Editing a nanobody against a Microgenomates carrier domain-containing protein

The target is a carrier domain-containing protein from the Microgenomates group.

Target sequence: MDQTAQSIYKRIAEIVSEVTGSELSDVTPSADLHEDLGMSEIEIAMLVSHIEDEFEILLPKREVKRMMNVFEPVRVANLVELVLEEV

Starting nanobody, numbered sequentially along the chain: QVQLQESGGGLVQAGGSLRLSCAASERTDSIYVMGWFRQAPGREREFLAQIFWSGGSTYYAESVKDRTTISRDNAKNTVYLEMNNLNADDTGIYFCAAFVRRYSSNRRRVNYWGQGTQVTVSS

Predicted starting complex, target first:
């Protein structure tokens, strides 16, 4: 993971930890928001809002909708990639 | 363990509608989301719809959202799928899925799948 991606990952992991109360060490790049982190619908909405505020971006509606589908894996690394594409 | 049983499949005429049911085994409080998928011959399993068990929020695959409804009856531990204006491309095996909380001391969750019910759309 390059230096910019690592910076984005660290900030996203902090946001996830704040939203969920999870230990920061549990928010790995491979952690799935649904199966591993157990994020609720509300927590995912909070996560999106915080990311958009932190990075001054708007995440695509399609991707936000996809994150609400609990049967589709969404890993922390996938979020890092989405943010990279929008910054 | 959650056991899921789909019903309501069979032969349906093109332009008609289907209504599927999926009964979950007795679970007191573990189901978080239920959903529907389908698998056409030679294709990958396709997400159709999901419903959050407690609040009732729904999400649909874009390709079917205009003709599909997911609903639930919490008292019967049952989720329903209604799809209108069927065509041959809707033929396949329809699966119920449940996303459940397995370990109360942590946030981990897992999926369970039904055996599937065949829907065949005739012209």
């Amino acid at each position: 993971m390059d230096q910019t991606a690592q910076s984005i990952y660290k900030r996203i992991a902090e946001i996830v930890s704040e939203v969920t109360g999870s230990e920061l060490s549990d928010v790995t790049p491979s952690a799935d928001l649904h199966e591993d982190l157990g994020m609720s619908e509300i927590e995912i909405a909070m996560l999106v809002s915080h990311i958009e505020d932190e990075f001054e971006i708007l995440l695509p509606k399609r991707e936000v909708k996809r994150m609400m589908n609990v049967f589709e894996p969404v890993r922390v690394a996938n979020l890092v990639e989405l943010v990279l594409e929008e910054v | 363990q959650v056991q899921l049983q789909e019903s309501g499949g069979g032969l349906v005429q093109a332009g008609g509608s289907l209504r599927l049911s999926c009964a979950a085994s007795e679970r007191t409080d573990s189901i978080y989301v239920m959903g529907w998928f389908r698998q056409a011959p030679g294709r990958e399993r396709e997400f159709l719809a999901q419903i959050f068990w407690s609040g009732g929020s729904t999400y649909y695959a874009e390709s079917v959202k205009d003709r599909t409804t997911i609903s639930r009856d919490n008292a019967k531990n049952t989720v329903y799928l209604e799809m209108n204006n069927l065509n041959a491309d809707d033929t396949g095996i329809y699966f119920c899925a449940a996303f459940v909380r397995r370990y109360s001391s942590n946030r981990r969750r897992v999926n369970y799948w039904g055996q599937g019910t065949q829907v065949t759309v005739s012209s």

All structures and binding effects here were computed rather than measured.

The Val33Ile/Phe99Leu variant was predicted to bind worse than the starting design. In the binder, Val33 of CDR1 and Phe99 of CDR3 had both rested against target Val70 and Phe71, with Phe99 also reaching His34 and Glu35. The variant could not be placed reliably, so neither edit could be singled out. The starting design remained the template.

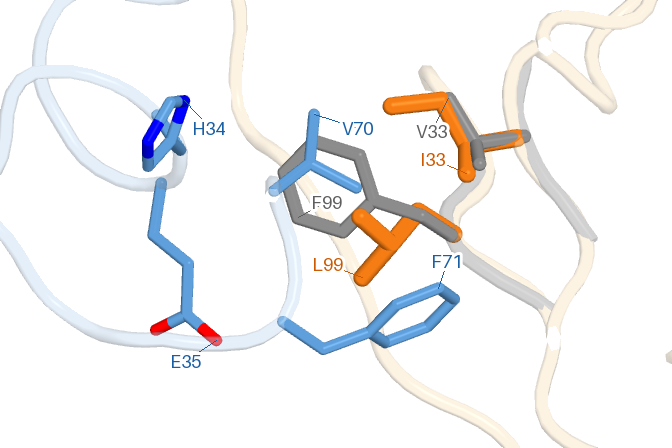
Val33Ile and Phe99Leu laid onto the earlier pose near target His34, Glu35, Val70 and Phe71, with old side chains gray, new ones orange and target residues blue. In every panel, a dashed line is a polar contact in that particular model; the discussion ignores those that don't recur across predictions.

Tyr32His with Asn111Thr: predicted binding improved greatly over the template. In CDR1, Tyr32 had hydrogen-bonded to the backbone of target Glu41, whereas the smaller histidine lay against Ser40. In CDR3, Thr111 kept the asparagine's contact with target Phe71, and its methyl group may have suited that ring. Binder Arg107 lost its packing against target Gly38, and the two chains' Lys65 residues drew close, so the contacts did not readily explain the gain. Both edits were carried forward.

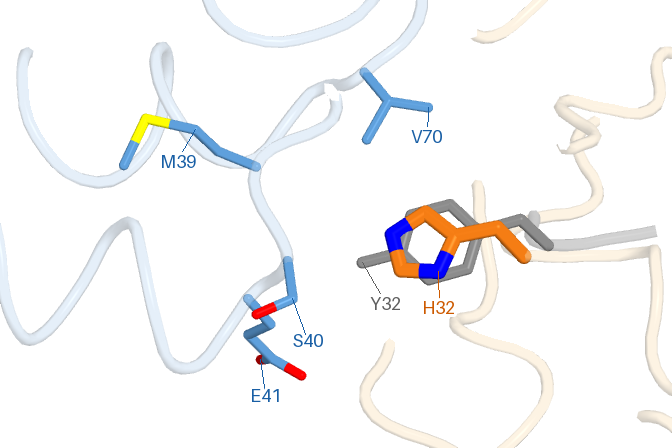
Tyr32His beside target Met39, Ser40, Glu41 and Val70.

Gln50Asp and Phe99Glu came next, and predicted affinity fell steeply. Gln50 in CDR2 had hydrogen-bonded to the backbone of target Met68 and Val70 while touching Asn69 and Phe71. No dependable pose emerged. Aspartate cannot donate hydrogen bonds as glutamine does, and both edits put negative charge beside a hydrophobic patch on an acidic target, which was plausibly costly.

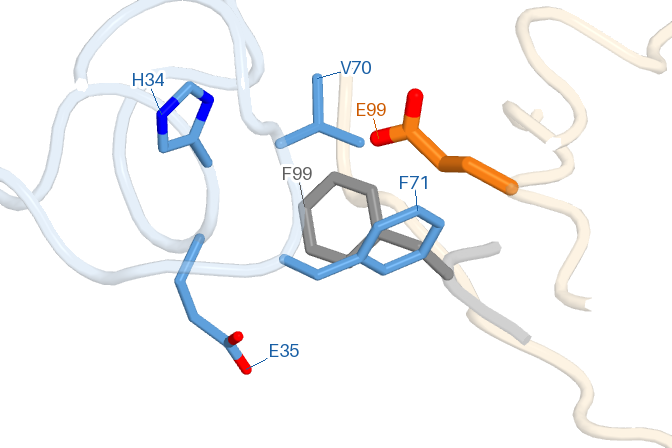
Phe99Glu with target His34, Glu35, Val70 and Phe71.

Arg107Ser and Arg109Gly, both in the binder's CDR3, greatly weakened predicted binding. Arg107 had formed a salt bridge with target Glu43 and hydrogen bonds to the backbone of Thr20, Leu37 and Gly38, while serine made no lasting contact. Gly109 kept the backbone-to-backbone hydrogen bond with target Glu35 but lost the arginine's hold on Gly38. Binder Arg101 moved against Gly38, apparently without making up the loss.

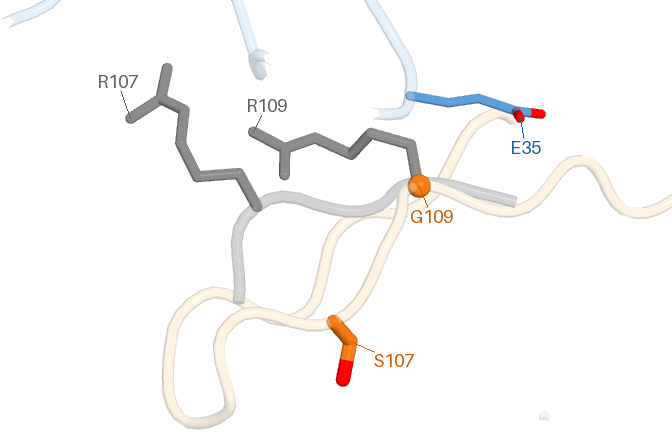
Arg107Ser and Arg109Gly near target Glu35, with the old binder laid onto the new pose.

With Arg109Ser alone, the binder was expected to grip the target far less well. The backbone bond to target Glu35 survived again, but the packing and hydrogen bond at Gly38 disappeared, although binder Arg101 and Arg107 made new contacts there. This suggested that the long, positive side chain at 109 mattered in its own right.

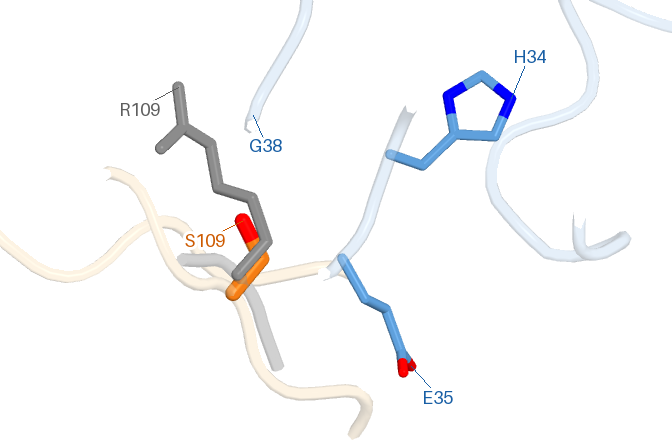
Arg109Ser with target His34, Glu35 and Gly38.

When Gln50Phe and Tyr59Ile were modeled in CDR2, the complex was strongly destabilized. Tyr59 had hydrogen-bonded to target Glu41 and leaned on Lys65 and Met68. Neither new side chain could form hydrogen bonds, and phenylalanine added bulk where Gln50 had met the target backbone. With no trustworthy pose, their separate effects were unclear.

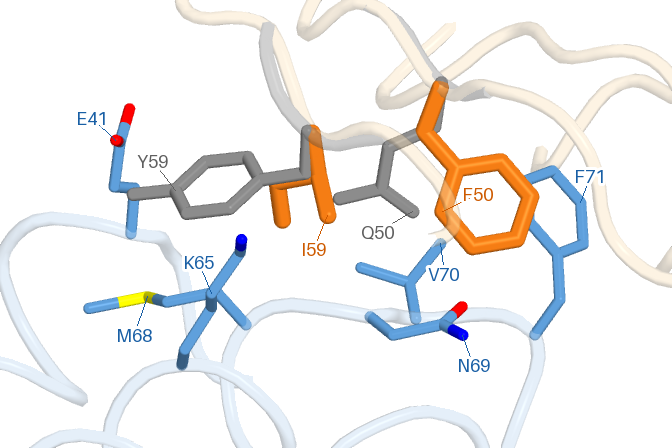
Gln50Phe and Tyr59Ile laid onto the earlier pose near target Glu41, Lys65, Met68, Val70 and Phe71.

The Phe52Tyr/Ser57Asn variant was predicted to bind much worse than the template. Tyr52 retained the phenylalanine's contacts with target Glu41 and Val70 and added a hydrogen bond to the Met68 backbone. Asn57 kept the serine's hydrogen bond to Glu41 and also pressed against that residue. The contacts did not explain the drop, a reminder that extra hydrogen bonds need not improve a design.

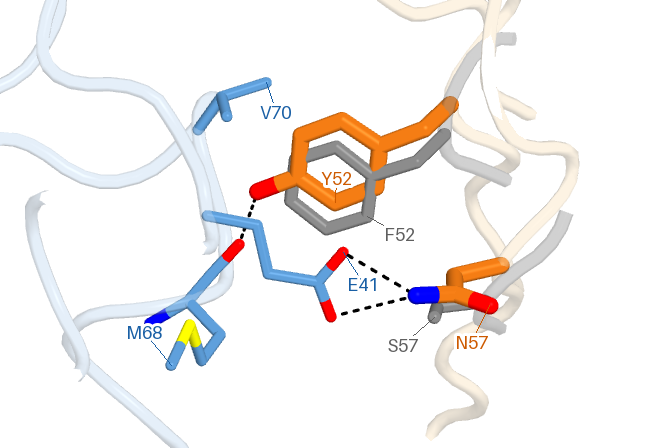
Phe52Tyr and Ser57Asn with target Glu41, Met68 and Val70.

Ala97Leu with Arg109Ala: computed binding deteriorated relative to the template. At the base of CDR3, Leu97 touched target Phe71 just as alanine had. Ala109 kept only the backbone bond to target Glu35, and binder Arg101 picked up a hydrogen bond to Gly38. The decline fitted the earlier losses of Arg109, though the leucine's effect could not be separated.

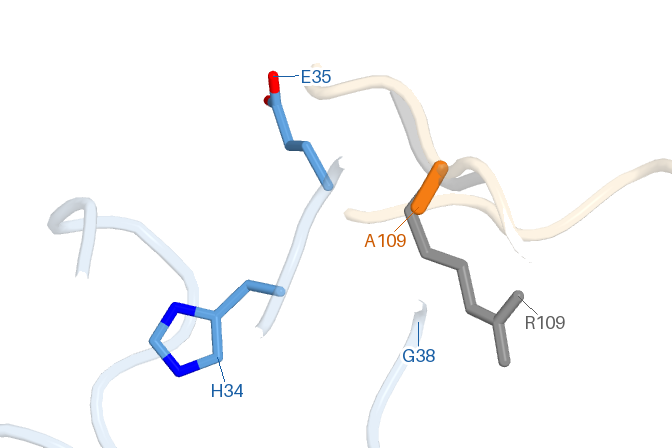
Arg109Ala with target His34, Glu35 and Gly38.

The binder was then modified through Phe52Arg and Arg109Ser, and its predicted affinity fell sharply. The pair replaced the ring lying against target Glu41 and Val70 and removed the arginine at Gly38, and the resulting pose was too uncertain to read. Arg109Ser had already been very costly alone, so this said little about position 52.

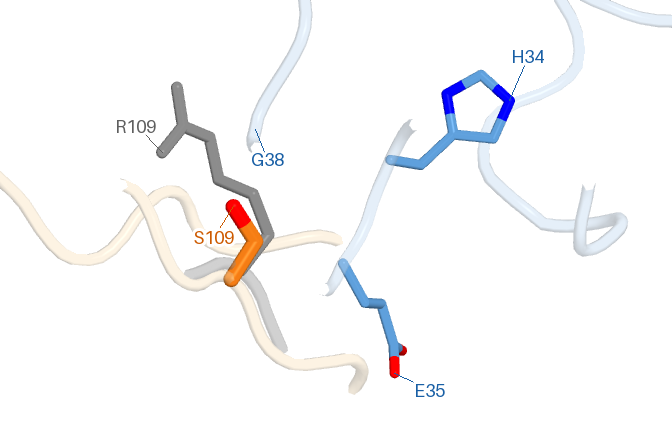
Arg109Ser near target His34, Glu35 and Gly38.

Phe99Arg and Arg107Gly in CDR3 weakened predicted binding by a wide margin. Arg99 still met target Val70 and Phe71 but no longer His34 or Glu35. Gly107 only grazed target Asp36, giving up the Glu43 salt bridge and the backbone hydrogen bonds. Binder Arg108 gained a salt bridge with target Glu35, but rearranging positive charge in this way did not seem to replace what was lost.

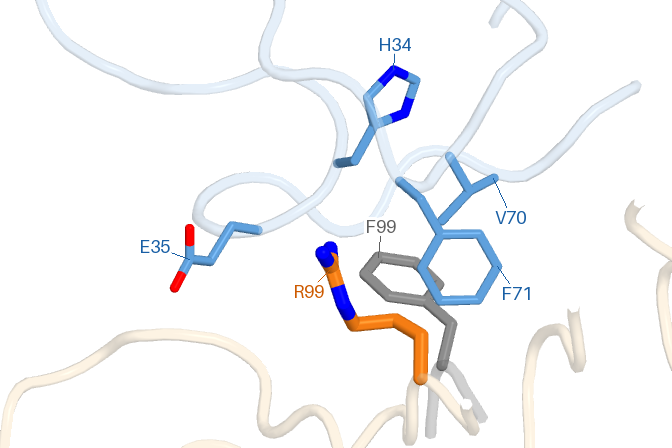
Phe99Arg with target His34, Glu35, Val70 and Phe71.

With Arg107Phe, the binder's predicted grip was far worse, and no reliable pose was found. Phenylalanine offered bulk, but could neither pair with target Glu43 nor donate hydrogen bonds to the backbone of Thr20, Leu37 and Gly38. This single edit suggested that the site needed arginine's charge and hydrogen bonding as well as its size.

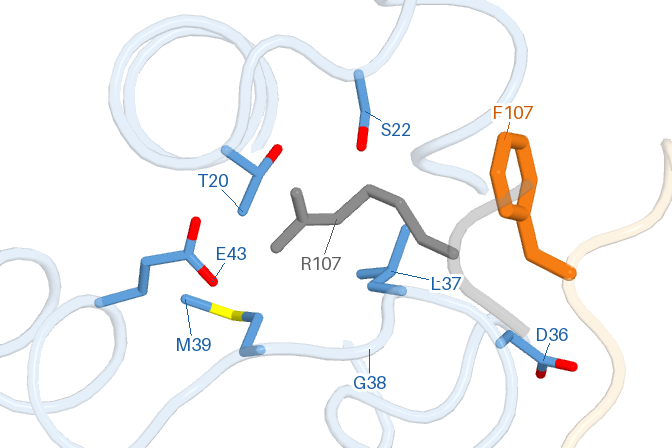
Arg107Phe among target Thr20, Leu37, Gly38, Met39 and Glu43.

When Tyr59Ile and Phe99Leu were modeled together, the complex was stabilized. Ile59 stayed against target Met68 without the tyrosine's hydrogen bond to Glu41, and Leu99 settled on Val70 with a smaller footprint than phenylalanine. Binder Thr111 gained a backbone hydrogen bond to target Glu35, and the two Lys65 residues no longer crowded each other, either of which may have helped. Each edit had appeared in a losing pair, which now cast suspicion on their former partners, Gln50Phe and Val33Ile. This variant became the template.

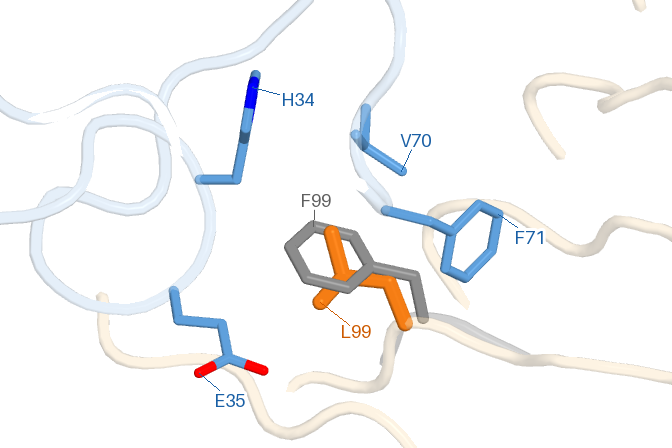
Phe99Leu with target His34, Glu35, Val70 and Phe71.

The Phe52Arg variant was predicted to bind worse than this new template. Arginine formed a salt bridge with target Glu41 but lost the phenylalanine's contact with Val70. An exposed ion pair was probably a poor trade for that hydrophobic contact, even on an acidic target.

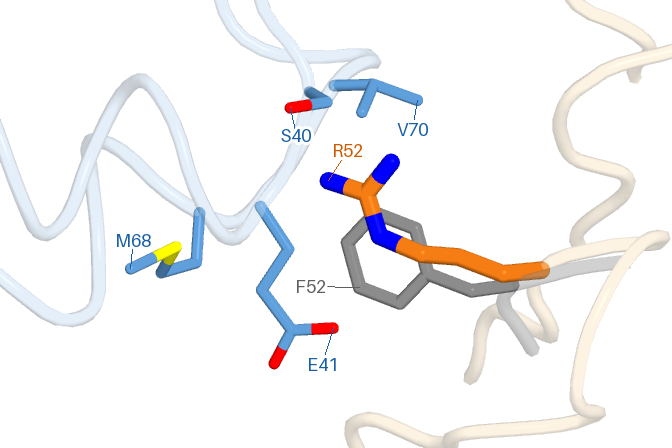
Phe52Arg with target Ser40, Glu41, Met68 and Val70.

Ala97Glu with Arg107His: predicted binding deteriorated severely, leaving no credible pose. Glutamate put a charge where Ala97 had touched target Phe71. Histidine, shorter than arginine and mostly neutral, was unlikely to reproduce the links to target Glu43 and the nearby backbone. Either edit could have been responsible.

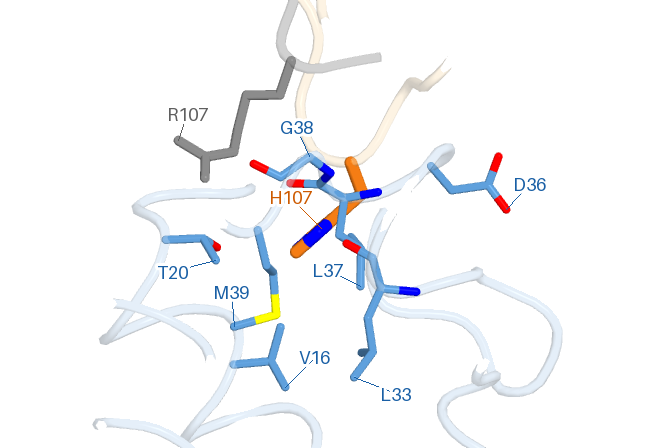
Ala97Glu's partner edit Arg107His, laid onto the earlier pose near target Thr20, Asp36, Leu37, Gly38 and Met39.

Arg109Ser was tried again on the current template, and predicted affinity fell, though less steeply than before. Serine once more kept the backbone bond to target Glu35 and lost Gly38. This time binder His32 gained contacts with target Met39 and Ser40, and binder Arg107 with Leu37, which may have cushioned the loss.

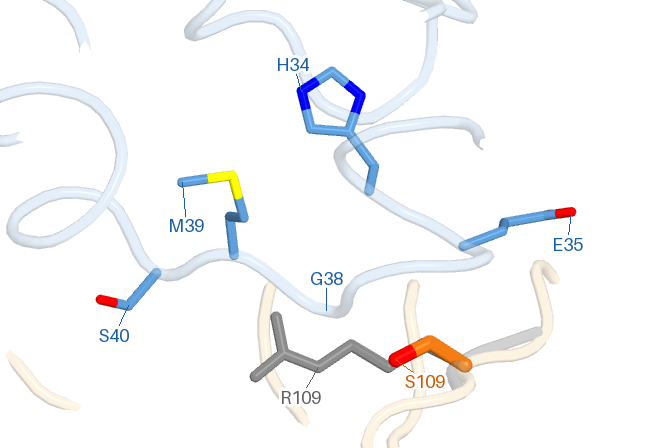
Arg109Ser with target His34, Glu35, Gly38, Met39 and Ser40.

Val33Ala in the binder's CDR1 strengthened predicted binding. Valine had sat against target Val70 and Phe71, while alanine hardly reached them. However, binder Gln50 gained packing against Val70, and binder His32 against Ser40. Removing bulk may have let these neighbors settle closer, which would also fit the loss seen in the pair containing the larger Val33Ile. The edit joined the template.

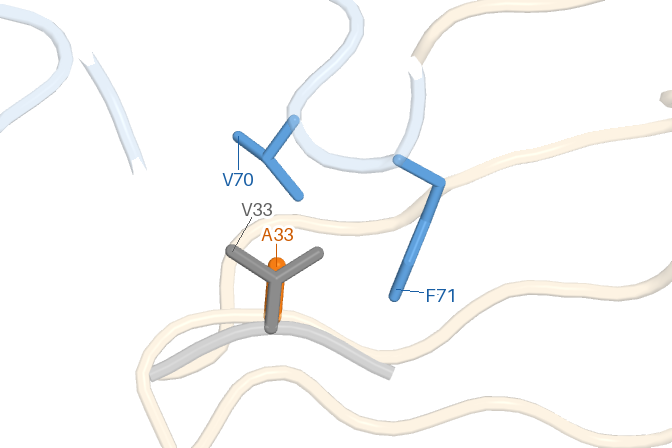
Val33Ala beside target Val70 and Phe71.

With Arg108Tyr in CDR3, the binder was expected to grip the target worse. Tyrosine lay against target Asp36 but could not keep the arginine's salt bridge, and binder His32 lost its contact with target Ser40. The charge pair seemed to be worth more than an aromatic contact here, and the template stayed unchanged.

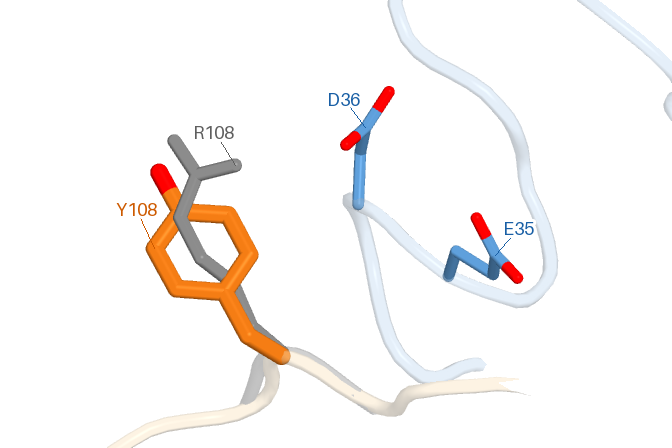
Arg108Tyr with target Glu35 and Asp36.

The best design overall carried Tyr32His, Val33Ala, Tyr59Ile, Phe99Leu and Asn111Thr. It had a confidently modeled interface and was predicted to bind far better than the starting nanobody.

Its sequence: QVQLQESGGGLVQAGGSLRLSCAASERTDSIHAMGWFRQAPGREREFLAQIFWSGGSTIYAESVKDRTTISRDNAKNTVYLEMNNLNADDTGIYFCAALVRRYSSNRRRVTYWGQGTQVTVSS

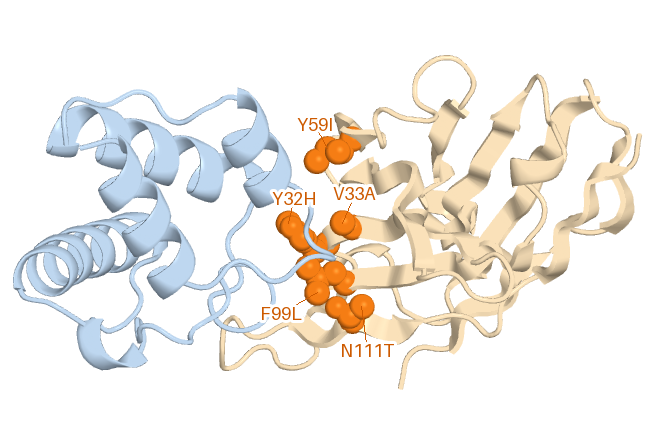
The whole final complex, with the target pale blue, the binder pale orange and side chains that differ from the start as orange spheres.

Against this target, the predictions favored keeping the binder's three consecutive CDR3 arginines. Arg107 paired with target Glu43 and bonded to the backbone of Thr20, Leu37 and Gly38, Arg108 paired with Asp36, and Arg109 held the backbone around Gly38. Every variant that replaced one of them fared worse, including a single edit at each position.

Around target Met68, Val70 and Phe71, the predictions favored uncharged side chains without excess bulk. Binder Phe52, Ile59, Ala97, Leu99 and Thr111 covered this patch along with framework Phe37, while Gln50 supplied hydrogen bonds to the target backbone and a small alanine did best at 33. At the edges, binder His32 met target Ser40, Ser57 bonded to Glu41, and Glu62 paired with Lys65. Of the five retained edits, only Val33Ala was tested alone, so the others were supported as pairs.

The predictions argued against removing those arginines, giving up the glutamine at 50, or placing charge at 52, 97 or 99 beside the hydrophobic patch, although the evidence at 50, 97 and 99 came only from paired edits.